Biochemist: One lysine stands out at this site, a lone basic side chain among acidic and hydrophobic neighbors. It belongs to bacterial acyl carrier protein, and the binder is an antibody Fv, numbered sequentially along each chain.

The target sequence is: MSAELKLIDIIAEQLSVDKDKVVPQASFVDDLGADSLDLVELIMAMEEAFDIEIADEVAEKIVTVQDAINHVKSVAG

The starting design is: VH: EVQLQQSGPELVKPGASVKMSCKASGYTFTRYQMHWVKQKPGQGLEWIGYINQRKGEIKYNEKFKGKATLTSDKSSSTAYMELSSLTSEDSAVYYCARGQSMAYWGQGTLVTVSA VL: DIVMTQSPATLSVTPGDRVSLSCRASQSVSSFLHWYRQKSHESPRLLIKYTNTLASGIPSRFSGSGSGSDFTLSINSVEPEDVGVYYCQNTLHTPYTFGSGTKLEIK

Predicted starting complex, target first:
């Protein structure tokens, strides 16, 4: 199972949305209904799942599903 | 170093209640949910529930609703579980474990219910 | 509730063997499947998280695979210290059920 597929599963679970709605262009806030607490918990879930640390300034730039995918891919190499 | 230090063993009578603790250190207590797991002697693992300290969200295995009550104290970084109306079926080791993947576990609290 | 079925119940092996432990969920758990080993008189220890991510400090001889409802824990070359009971766990849907376990023994 690829890191991207794991990330999509995590987003769907953390935001309580259908997996079908978790598309690359979707905004966490505007399209998936996340509030600020949801975003903090999503970042923390990513950190736990991928054994990474996401600095606050990086987290601020993670606005869409694609942003999250790009970050996970960049850490994996 | 992440540590989960659980309270000591309890010997209790049927019908009583017991409240056990799980003190967390080495990390920011509110960043991870705390799970509780039951293991009867020589048997497998049974998930009881979790508490998300940041959201105030608590989820229970339906089997343990009315039996277990999960709470936490952010100021002391301590999670608690209270078991009520104890019977011999409640005799077990009870673990706390941190995070959705339960990467860190306490040492367990032995509860023995004996007439 | 999601039922987690592990097989075999007991596995007796010789050090150096490659082994595979099976975990099947009664419905899809996506990638939310974790593996633990519990040695006698110890707390469980996380081995693999989210299907195939090796937990910190776990030797590379352990690996996980699968997806959805069928999952495998592999040990490439069993060592004597690997004796214990292995559990899989679903964390997609509450209750976050564990499998019944596979006991790994050395012959």
């Amino acid at each position: 199972m690829s890191a991207e597929l794991k990330l999509i599963d995590i987003i769907a679970e953390q935001l309580s949305v259908d997996k079908d709605k978790v598309v690359p262009q979707a905004s966490f806030v505007d399209d998936l209904g996340a509030d600020s607490l949801d975003l903090v918990e999503l970042i923390m879930a990513m950190e736990e799942a991928f054994d990474i640390e996401i600095a606050d300034e990086v987290a601020e730039k993670i606005v869409t599903v694609q942003d999250a995918i790009n970050h996970v891919k960049s850490v994996a190499g | 170093e992440v540590q989960l230090q659980q309270s000591g063993p309890e010997l209790v009578k049927p019908g009583a209640s017991v409240k056990m603790s799980c003190k967390a250190s080495g990390y920011t207590f509110t960043r991870y949910q705390m799970h509780w797991v039951k293991q009867k002697p020589g048997q497998g693992l049974e998930w009881i529930g979790y508490i998300n300290q940041r959201k105030g969200e608590i989820k229970y295995n339906e089997k343990f609703k009315g039996k277990a009550t999960l709470t936490s104290d952010k100021s002391s970084s301590t999670a608690y579980m209270e078991l009520s109306s104890l019977t011999s079926e409640d005799s077990a080791v009870y673990y706390c474990a941190r995070g959705q993947s339960m990467a860190y576990w306490g040492q367990g609290t032995l509860v023995t219910v004996s007439a | 509730d999601i039922v987690m079925t592990q097989s075999p119940a007991t596995l007796s092996v010789t050090p150096g063997d490659r082994v595979s432990l099976s975990c099947r969920a009664s419905q899809s758990v996506s990638s939310f499947l974790h593996w633990y080993r519990q040695k006698s008189h110890e707390s469980p220890r996380l081995l693999i998280k989210y299907t195939n991510t090796l937990a910190s400090g776990i030797p590379s001889r352990f690996s996980g695979s699968g997806s959805g409802s069928d999952f495998t824990l592999s040990i490439n070359s069993v060592e004597p210290e690997d004796v214990g009971v292995y559990y899989c766990q679903n964390t997609l849907h509450t209750p976050y059920t564990f499998g019944s376990g596979t006991k790994l023994e050395i012959k």

Structural biologist: That is the target's Lys6. All structures and outcomes here are computer predictions, and none is measured.

Biochemist: Give me a call on light-chain T53Y: keep, cut, or indifferent?

Structural biologist: Cut; predicted binding worsens sharply. Light-chain Thr53, in CDR-L2, hydrogen-bonds to the target's Lys6. With tyrosine, the complex has no reliable modelled arrangement. Probably the large ring cannot fit where a short polar side chain meets the lysine.

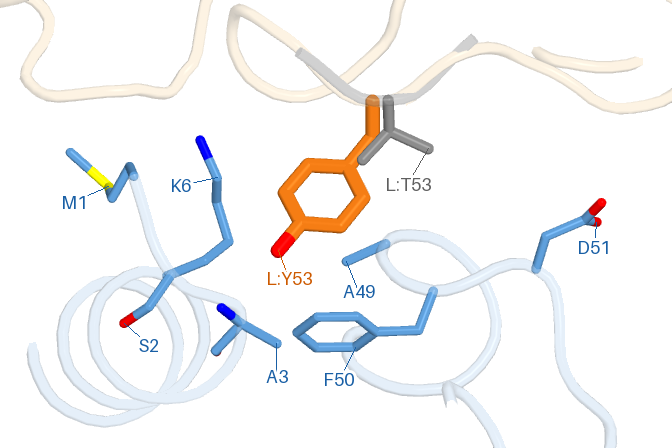
Light-chain T53Y near target Lys6, Ala49 and Asp51, with the old side chain gray, the new one orange and target residues blue. Each close-up shows one of several predicted models, with close polar atoms joined by dashes; the discussion ignores those that don't recur across predictions.

Biochemist: Can you tell me whether heavy-chain N52L improves or worsens binding?

Structural biologist: It worsens predicted binding greatly. Heavy-chain Asn52, in CDR-H2, hydrogen-bonds to the target's Glu41, and the leucine variant cannot be placed with confidence. Leucine is similar in size but has no donor, so it would likely leave that carboxylate against a greasy surface.

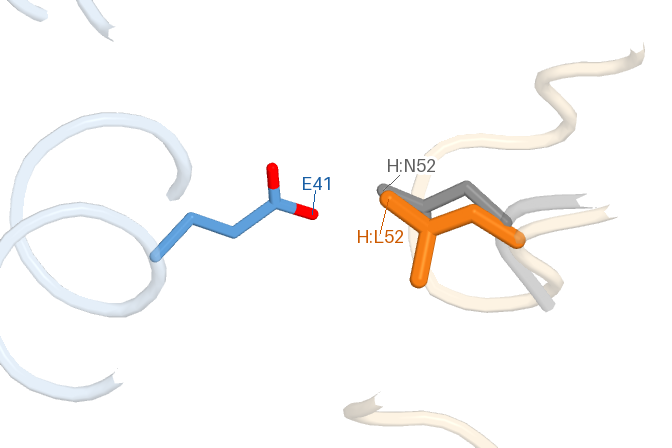
Heavy-chain N52L, overlaid on the parent's pose, beside target Glu41.

Biochemist: Tell me plainly whether light-chain T51V helps or harms.

Structural biologist: It helps, in the prediction. Light-chain Thr51, in CDR-L2, has no consistent contact with the target, whereas valine rests against the target's Met1. Light-chain Ser31 also gains packing against the target's Asp9. Trading a hydroxyl for a methyl preserves the shape and plausibly suits methionine better. This variant becomes the parent.

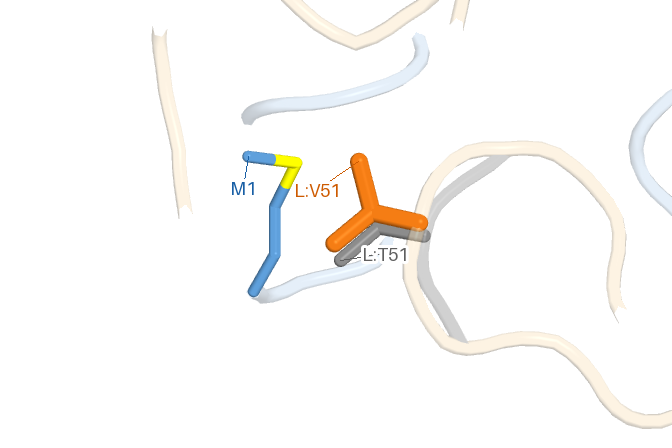
Light-chain T51V beside target Met1.

Biochemist: Is the light-chain N52I variant a stronger binder?

Structural biologist: No, it is predicted to be much weaker. Light-chain Asn52 hydrogen-bonds to the target's Met1 backbone and to Lys6. Isoleucine's side chain can make neither bond, and no trustworthy pose emerges. This position appears to need polar atoms, even right beside Val51.

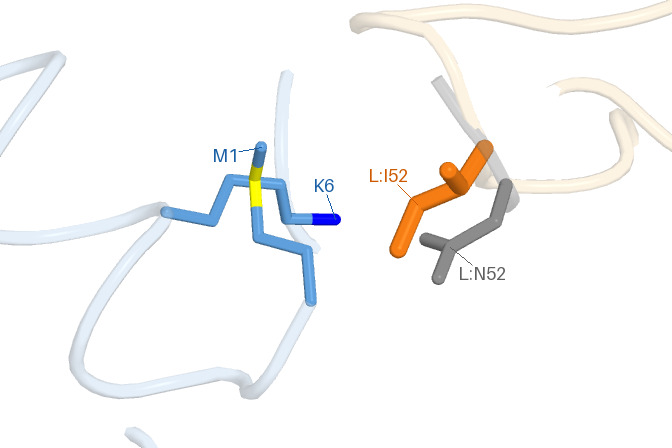
Light-chain N52I with target Met1 and Lys6.

Biochemist: What is the call on light-chain F32R?

Structural biologist: Cut; expected binding falls steeply. Light-chain Phe32, in CDR-L1, lies across the target's Asp9, Ile10 and Glu13. Two acids might seem to invite arginine, yet the variant has no dependable placement. I infer that the ring's fit over this patch matters more than charge.

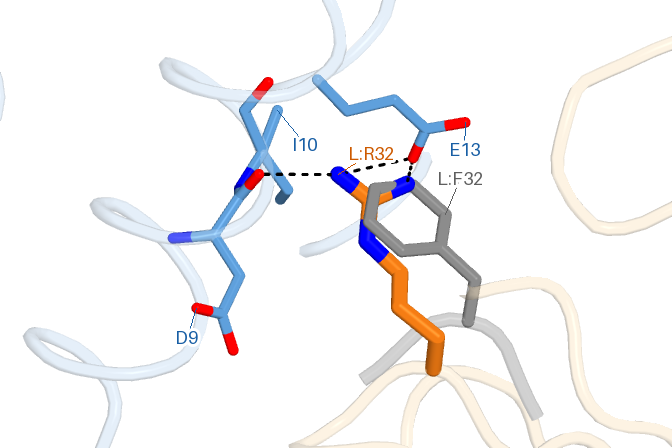
Light-chain F32R with target Asp9, Ile10 and Glu13.

Biochemist: Does heavy-chain R54G with light-chain F32I, Y50S and T53V improve or worsen binding?

Structural biologist: The set worsens predicted binding severely. In the parent, heavy-chain Arg54 touches the target's Val40. Light-chain Phe32 covers its patch, Tyr50 lies against the target's Lys6, Ile10 and Ala49, and Thr53 bonds to Lys6. The variant's position on the target is uncertain. Three side chains shrink and the fourth loses its hydroxyl, so no single mutation can be blamed.

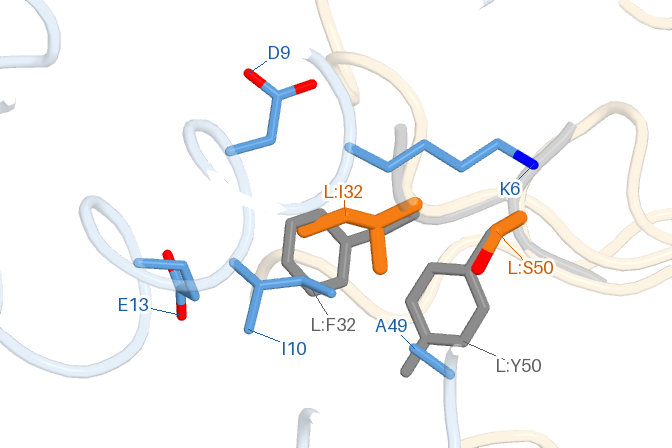
Light-chain F32I and Y50S, overlaid on the parent's pose, with target Lys6, Asp9, Ile10, Glu13 and Ala49.

Biochemist: Does heavy-chain Q100R help or harm?

Structural biologist: It helps predicted binding a great deal. Heavy-chain Gln100, in CDR-H3, makes a backbone hydrogen bond with the target's Glu48. Arginine instead lies along the target's Glu13 and forms a salt bridge with it, so length and positive charge seem to suit this acidic spot.

The light chain adjusts too. Its Tyr50 gains a hydrogen bond to Glu48, its Ser31 touches Lys6, and its Ser30 trades a hydrogen bond to Asp9 for packing. Arg100 joins Val51 in the parent.

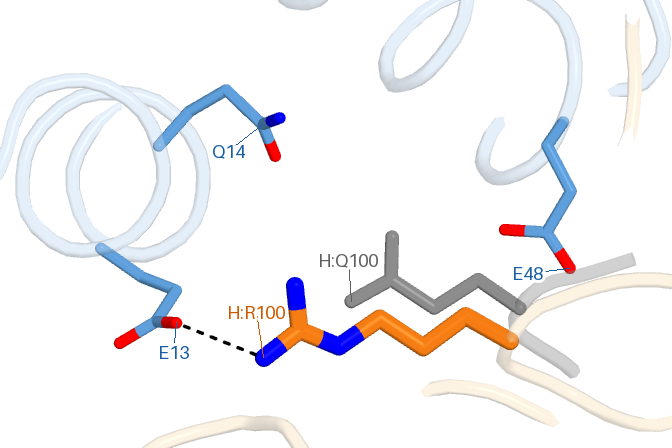
Heavy-chain Q100R with target Glu13, Gln14 and Glu48.

Biochemist: Is a variant with heavy-chain R100V and S101Y plus light-chain S30K and L92I a stronger binder?

Structural biologist: No, it is computed to be far weaker. Heavy-chain Arg100's bridge to the target's Glu13 disappears, as do Ser101's hydrogen bonds to Glu48. Light-chain Ser30 leaves the target's Asp9, and Ile92 loses the Glu13 contact that leucine makes.

The antibody shifts to another pose, with heavy-chain Val100 and Tyr101 around the target's Asp18, Asp20 and Lys21, and light-chain Lys30 paired with the target's Asp31. Losing both CDR-H3 anchors is a plausible cause, though the four mutations are not separated.

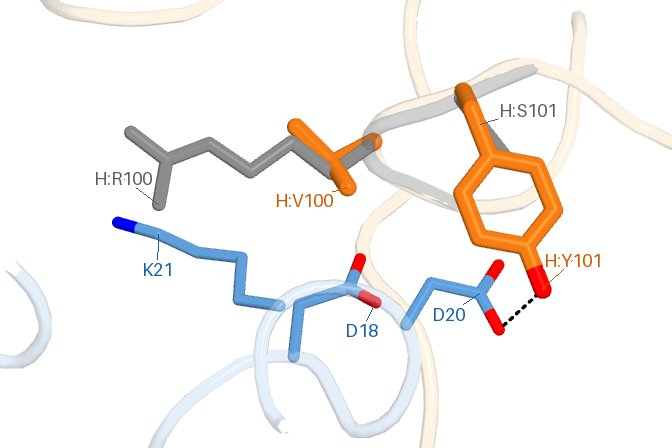
Heavy-chain R100V and S101Y near target Asp18, Asp20 and Lys21, with the parent overlaid on the variant's pose.

Biochemist: Keep, cut, or indifferent on heavy-chain R31Y?

Structural biologist: Cut; modelled binding drops a long way. Heavy-chain Arg31, in CDR-H1, touches the target's Met44 and forms a salt bridge with Glu47. Tyrosine contacts Val40 and Met44 but gives up the bridge, while heavy-chain Arg54 loses its packing on those same two residues. Heavy-chain Lys55 gains a bridge to the target's Glu41, apparently too little to compensate. Position 31 seems to need its positive charge.

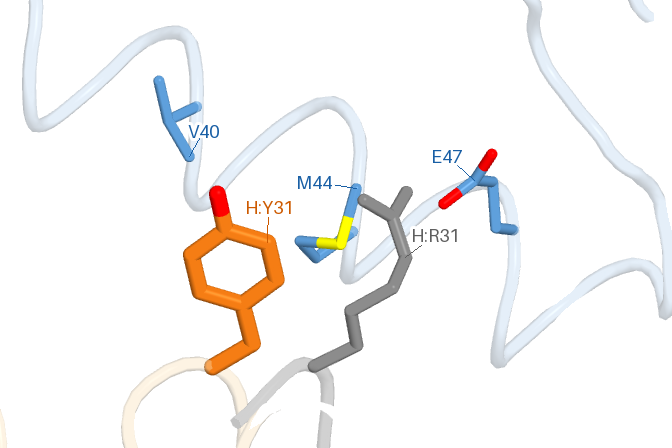
Heavy-chain R31Y with target Val40, Met44 and Glu47.

Biochemist: Do heavy-chain Y32H and N52K with light-chain F32Y and N52E improve or worsen things?

Structural biologist: They worsen predicted binding considerably. In the parent, heavy-chain Tyr32 leans on the target's Glu48 and heavy-chain Asn52 bonds to Glu41. Light-chain Phe32 covers Asp9, Ile10 and Glu13, while light-chain Asn52 holds Met1 and Lys6. The variant yields no convincing complex. Both new charges look complementary, but longer side chains may overshoot their partners, and either ring change could also be responsible.

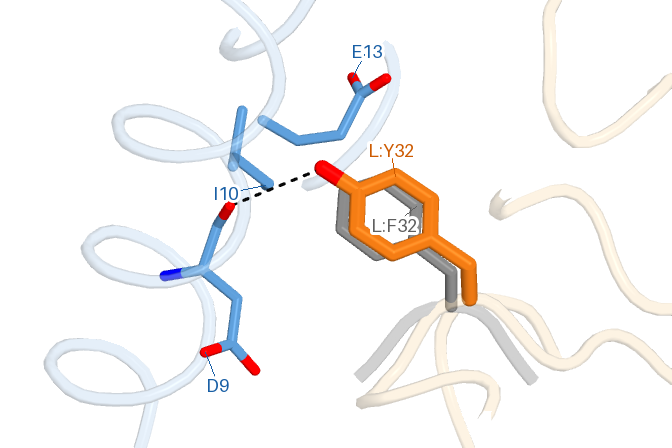
Light-chain F32Y with target Asp9, Ile10 and Glu13.

Biochemist: Plainly, does light-chain T53D help or harm?

Structural biologist: Neither, really, as predicted. Threonine's hydrogen bond to the target's Lys6 becomes a salt bridge, and light-chain Lys49 gains a hydrogen bond to the target's Ala49 backbone. Aspartate is short and polar, which may be why it fits where tyrosine does not. The cost of stripping water from its charge could cancel the gain. The parent stays.

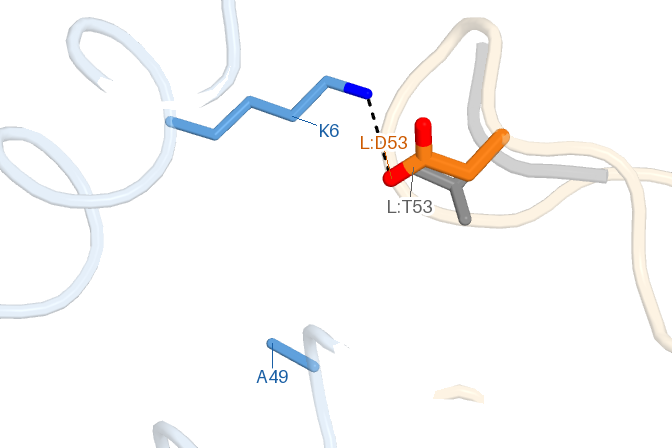
Light-chain T53D with target Lys6 and Ala49.

Biochemist: Is the light-chain N52D variant stronger?

Structural biologist: No, it is expected to bind about as well. Aspartate retains the hydrogen bond to the target's Met1 backbone and turns the Lys6 bond into a salt bridge. Elsewhere, heavy-chain Arg54 loses a bridge to the target's Glu41, light-chain Ser31 loses touch with Lys6, and light-chain Ser30 returns to hydrogen-bonding Asp9. These shifts may offset the new bridge, and the parent is unchanged.

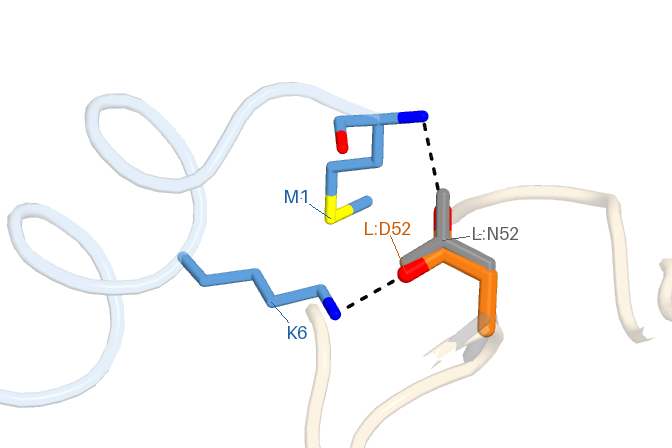
Light-chain N52D with target Met1 and Lys6.

Biochemist: Give me a call on heavy-chain R31K and R54F with light-chain N52D and T53D.

Structural biologist: Keep; predicted binding improves. Heavy-chain Lys31 preserves the bridge to the target's Glu47, though not the Met44 contact. At heavy-chain position 54, arginine touches the target's Val40 and Met44 and pairs with Glu41. Phenylalanine spreads over Leu37, Val40, Glu41 and Met44, while heavy-chain Lys55 takes up the Glu41 bridge. Both light-chain aspartates pair with Lys6.

A ring on that largely hydrophobic helix face is an attractive explanation, since each aspartate alone is neutral. But Phe54 is not tested alone, so the credit belongs to the group. All four enter the parent.

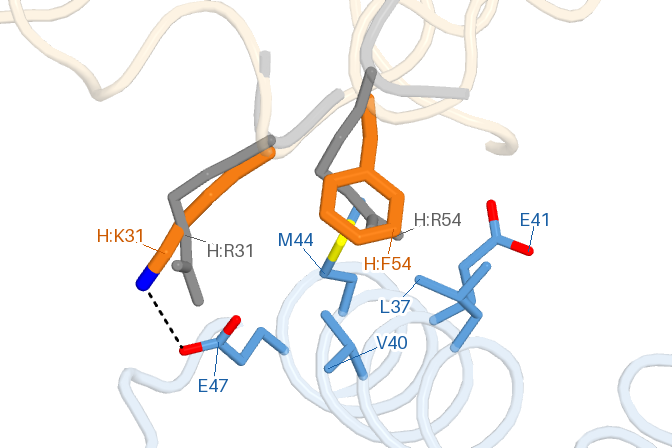
Heavy-chain R54F and R31K with target Leu37, Val40, Glu41, Met44 and Glu47.

Biochemist: Does heavy-chain K55R improve or worsen binding?

Structural biologist: Neither; it looks neutral in the prediction. Heavy-chain Lys55 lies against the target's Glu41 and pairs with it. Arginine does the same, adds bridges to Asp35 and Asp38, and touches Leu37. The contacts do not explain why this brings no gain. The parent retains lysine.

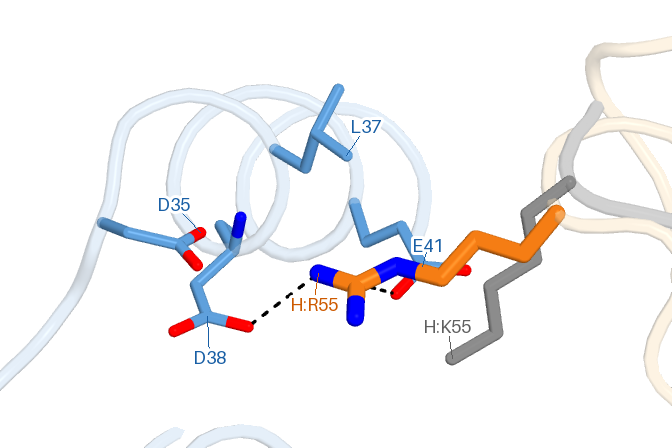
Heavy-chain K55R with target Asp35, Leu37, Asp38 and Glu41.

Biochemist: Do heavy-chain T30I, F54W and R100K with light-chain K49D help or harm?

Structural biologist: They harm predicted binding badly. On the heavy chain, residue 30 only grazes the target's Met44 either way, Trp54 covers the same residues as phenylalanine, and Lys100 still bridges to Glu13.

The conspicuous change is at light-chain Lys49, a framework residue that bonds to the target's Glu48 and Ala49 backbone and pairs with Asp51. Aspartate loses all of that and just brushes Lys6. Heavy-chain Ser101 also loses its bonds to Glu48. I suspect the charge reversal beside an acidic patch, but it is not isolated.

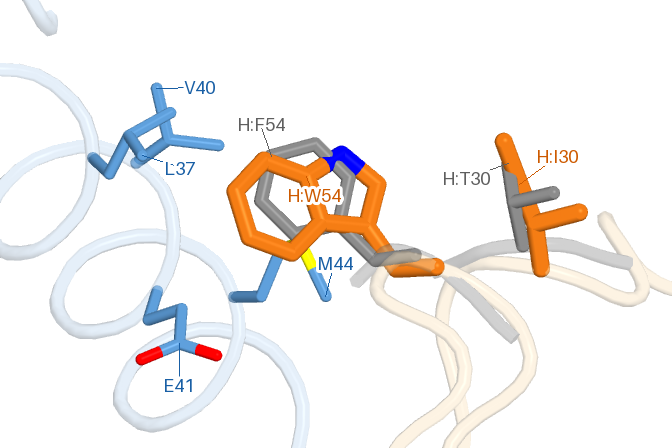
Heavy-chain F54W and T30I with target Leu37, Val40, Glu41 and Met44.

Biochemist: Is the heavy-chain S101T variant a stronger binder?

Structural biologist: No, its predicted binding is about the same. Threonine keeps a hydroxyl and reproduces serine's backbone and side-chain hydrogen bonds to the target's Glu48. Light-chain Lys49 and Tyr50 lose their bonds to Glu48, and light-chain Asp53 its bridge to Lys6, without an evident penalty. Serine stays.

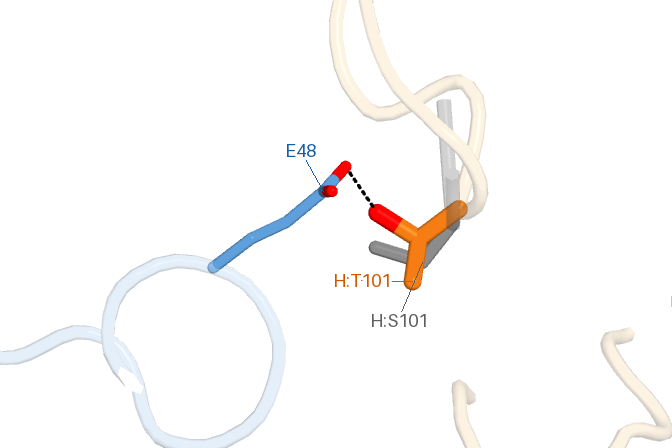
Heavy-chain S101T beside target Glu48.

Biochemist: Which design comes out best overall?

Structural biologist: The parent carrying heavy-chain R31K, R54F and Q100R with light-chain T51V, N52D and T53D. Its predicted binding is far better than the starting design's, and its interface is modelled with confidence.

Its sequence is: VH: EVQLQQSGPELVKPGASVKMSCKASGYTFTKYQMHWVKQKPGQGLEWIGYINQFKGEIKYNEKFKGKATLTSDKSSSTAYMELSSLTSEDSAVYYCARGRSMAYWGQGTLVTVSA VL: DIVMTQSPATLSVTPGDRVSLSCRASQSVSSFLHWYRQKSHESPRLLIKYVDDLASGIPSRFSGSGSGSDFTLSINSVEPEDVGVYYCQNTLHTPYTFGSGTKLEIK

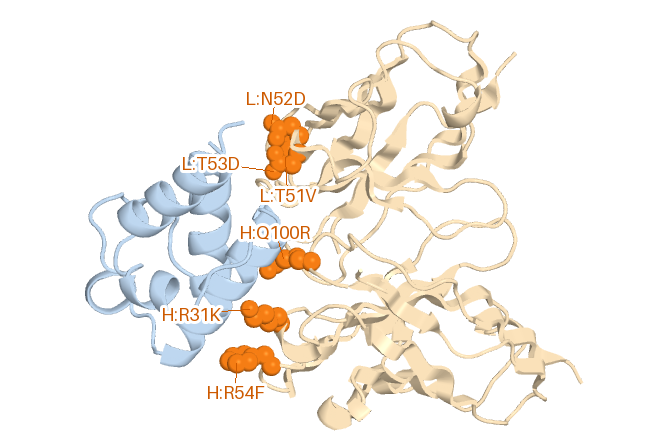
The whole final complex, with the target pale blue, the binder pale orange and side chains that differ from the start as orange spheres.

Biochemist: So what does this target want from a binder?

Structural biologist: The predictions favor positive charges facing its acids: heavy-chain Arg100 at Glu13, heavy-chain Lys31 at Glu47, lysine or arginine at heavy-chain 55 for Glu41, and light-chain Lys49 at Asp51. They favor small hydrogen-bonding side chains too, with asparagine at heavy-chain 52 for Glu41 and serine or threonine at heavy-chain 101 for Glu48. The target's Lys6 suits short polar or acidic residues at light-chain 52 and 53.

Rings cover the flatter patches, with light-chain Phe32 over Ile10, light-chain Tyr50 against Lys6 and Ala49, and heavy-chain Phe54 over Leu37, Val40 and Met44, although the evidence for the latter two comes from grouped mutations. Valine is preferred to threonine at light-chain 51, even though its Met1 contact is not evident in the final complex.

The predictions argue against replacing either Asn52 with a hydrophobe, putting a bulky ring at light-chain 53, exchanging light-chain Phe32 for arginine, or giving up the charge at heavy-chain 31. Extra salt bridges to a residue that already has a partner bring no predicted gain by themselves.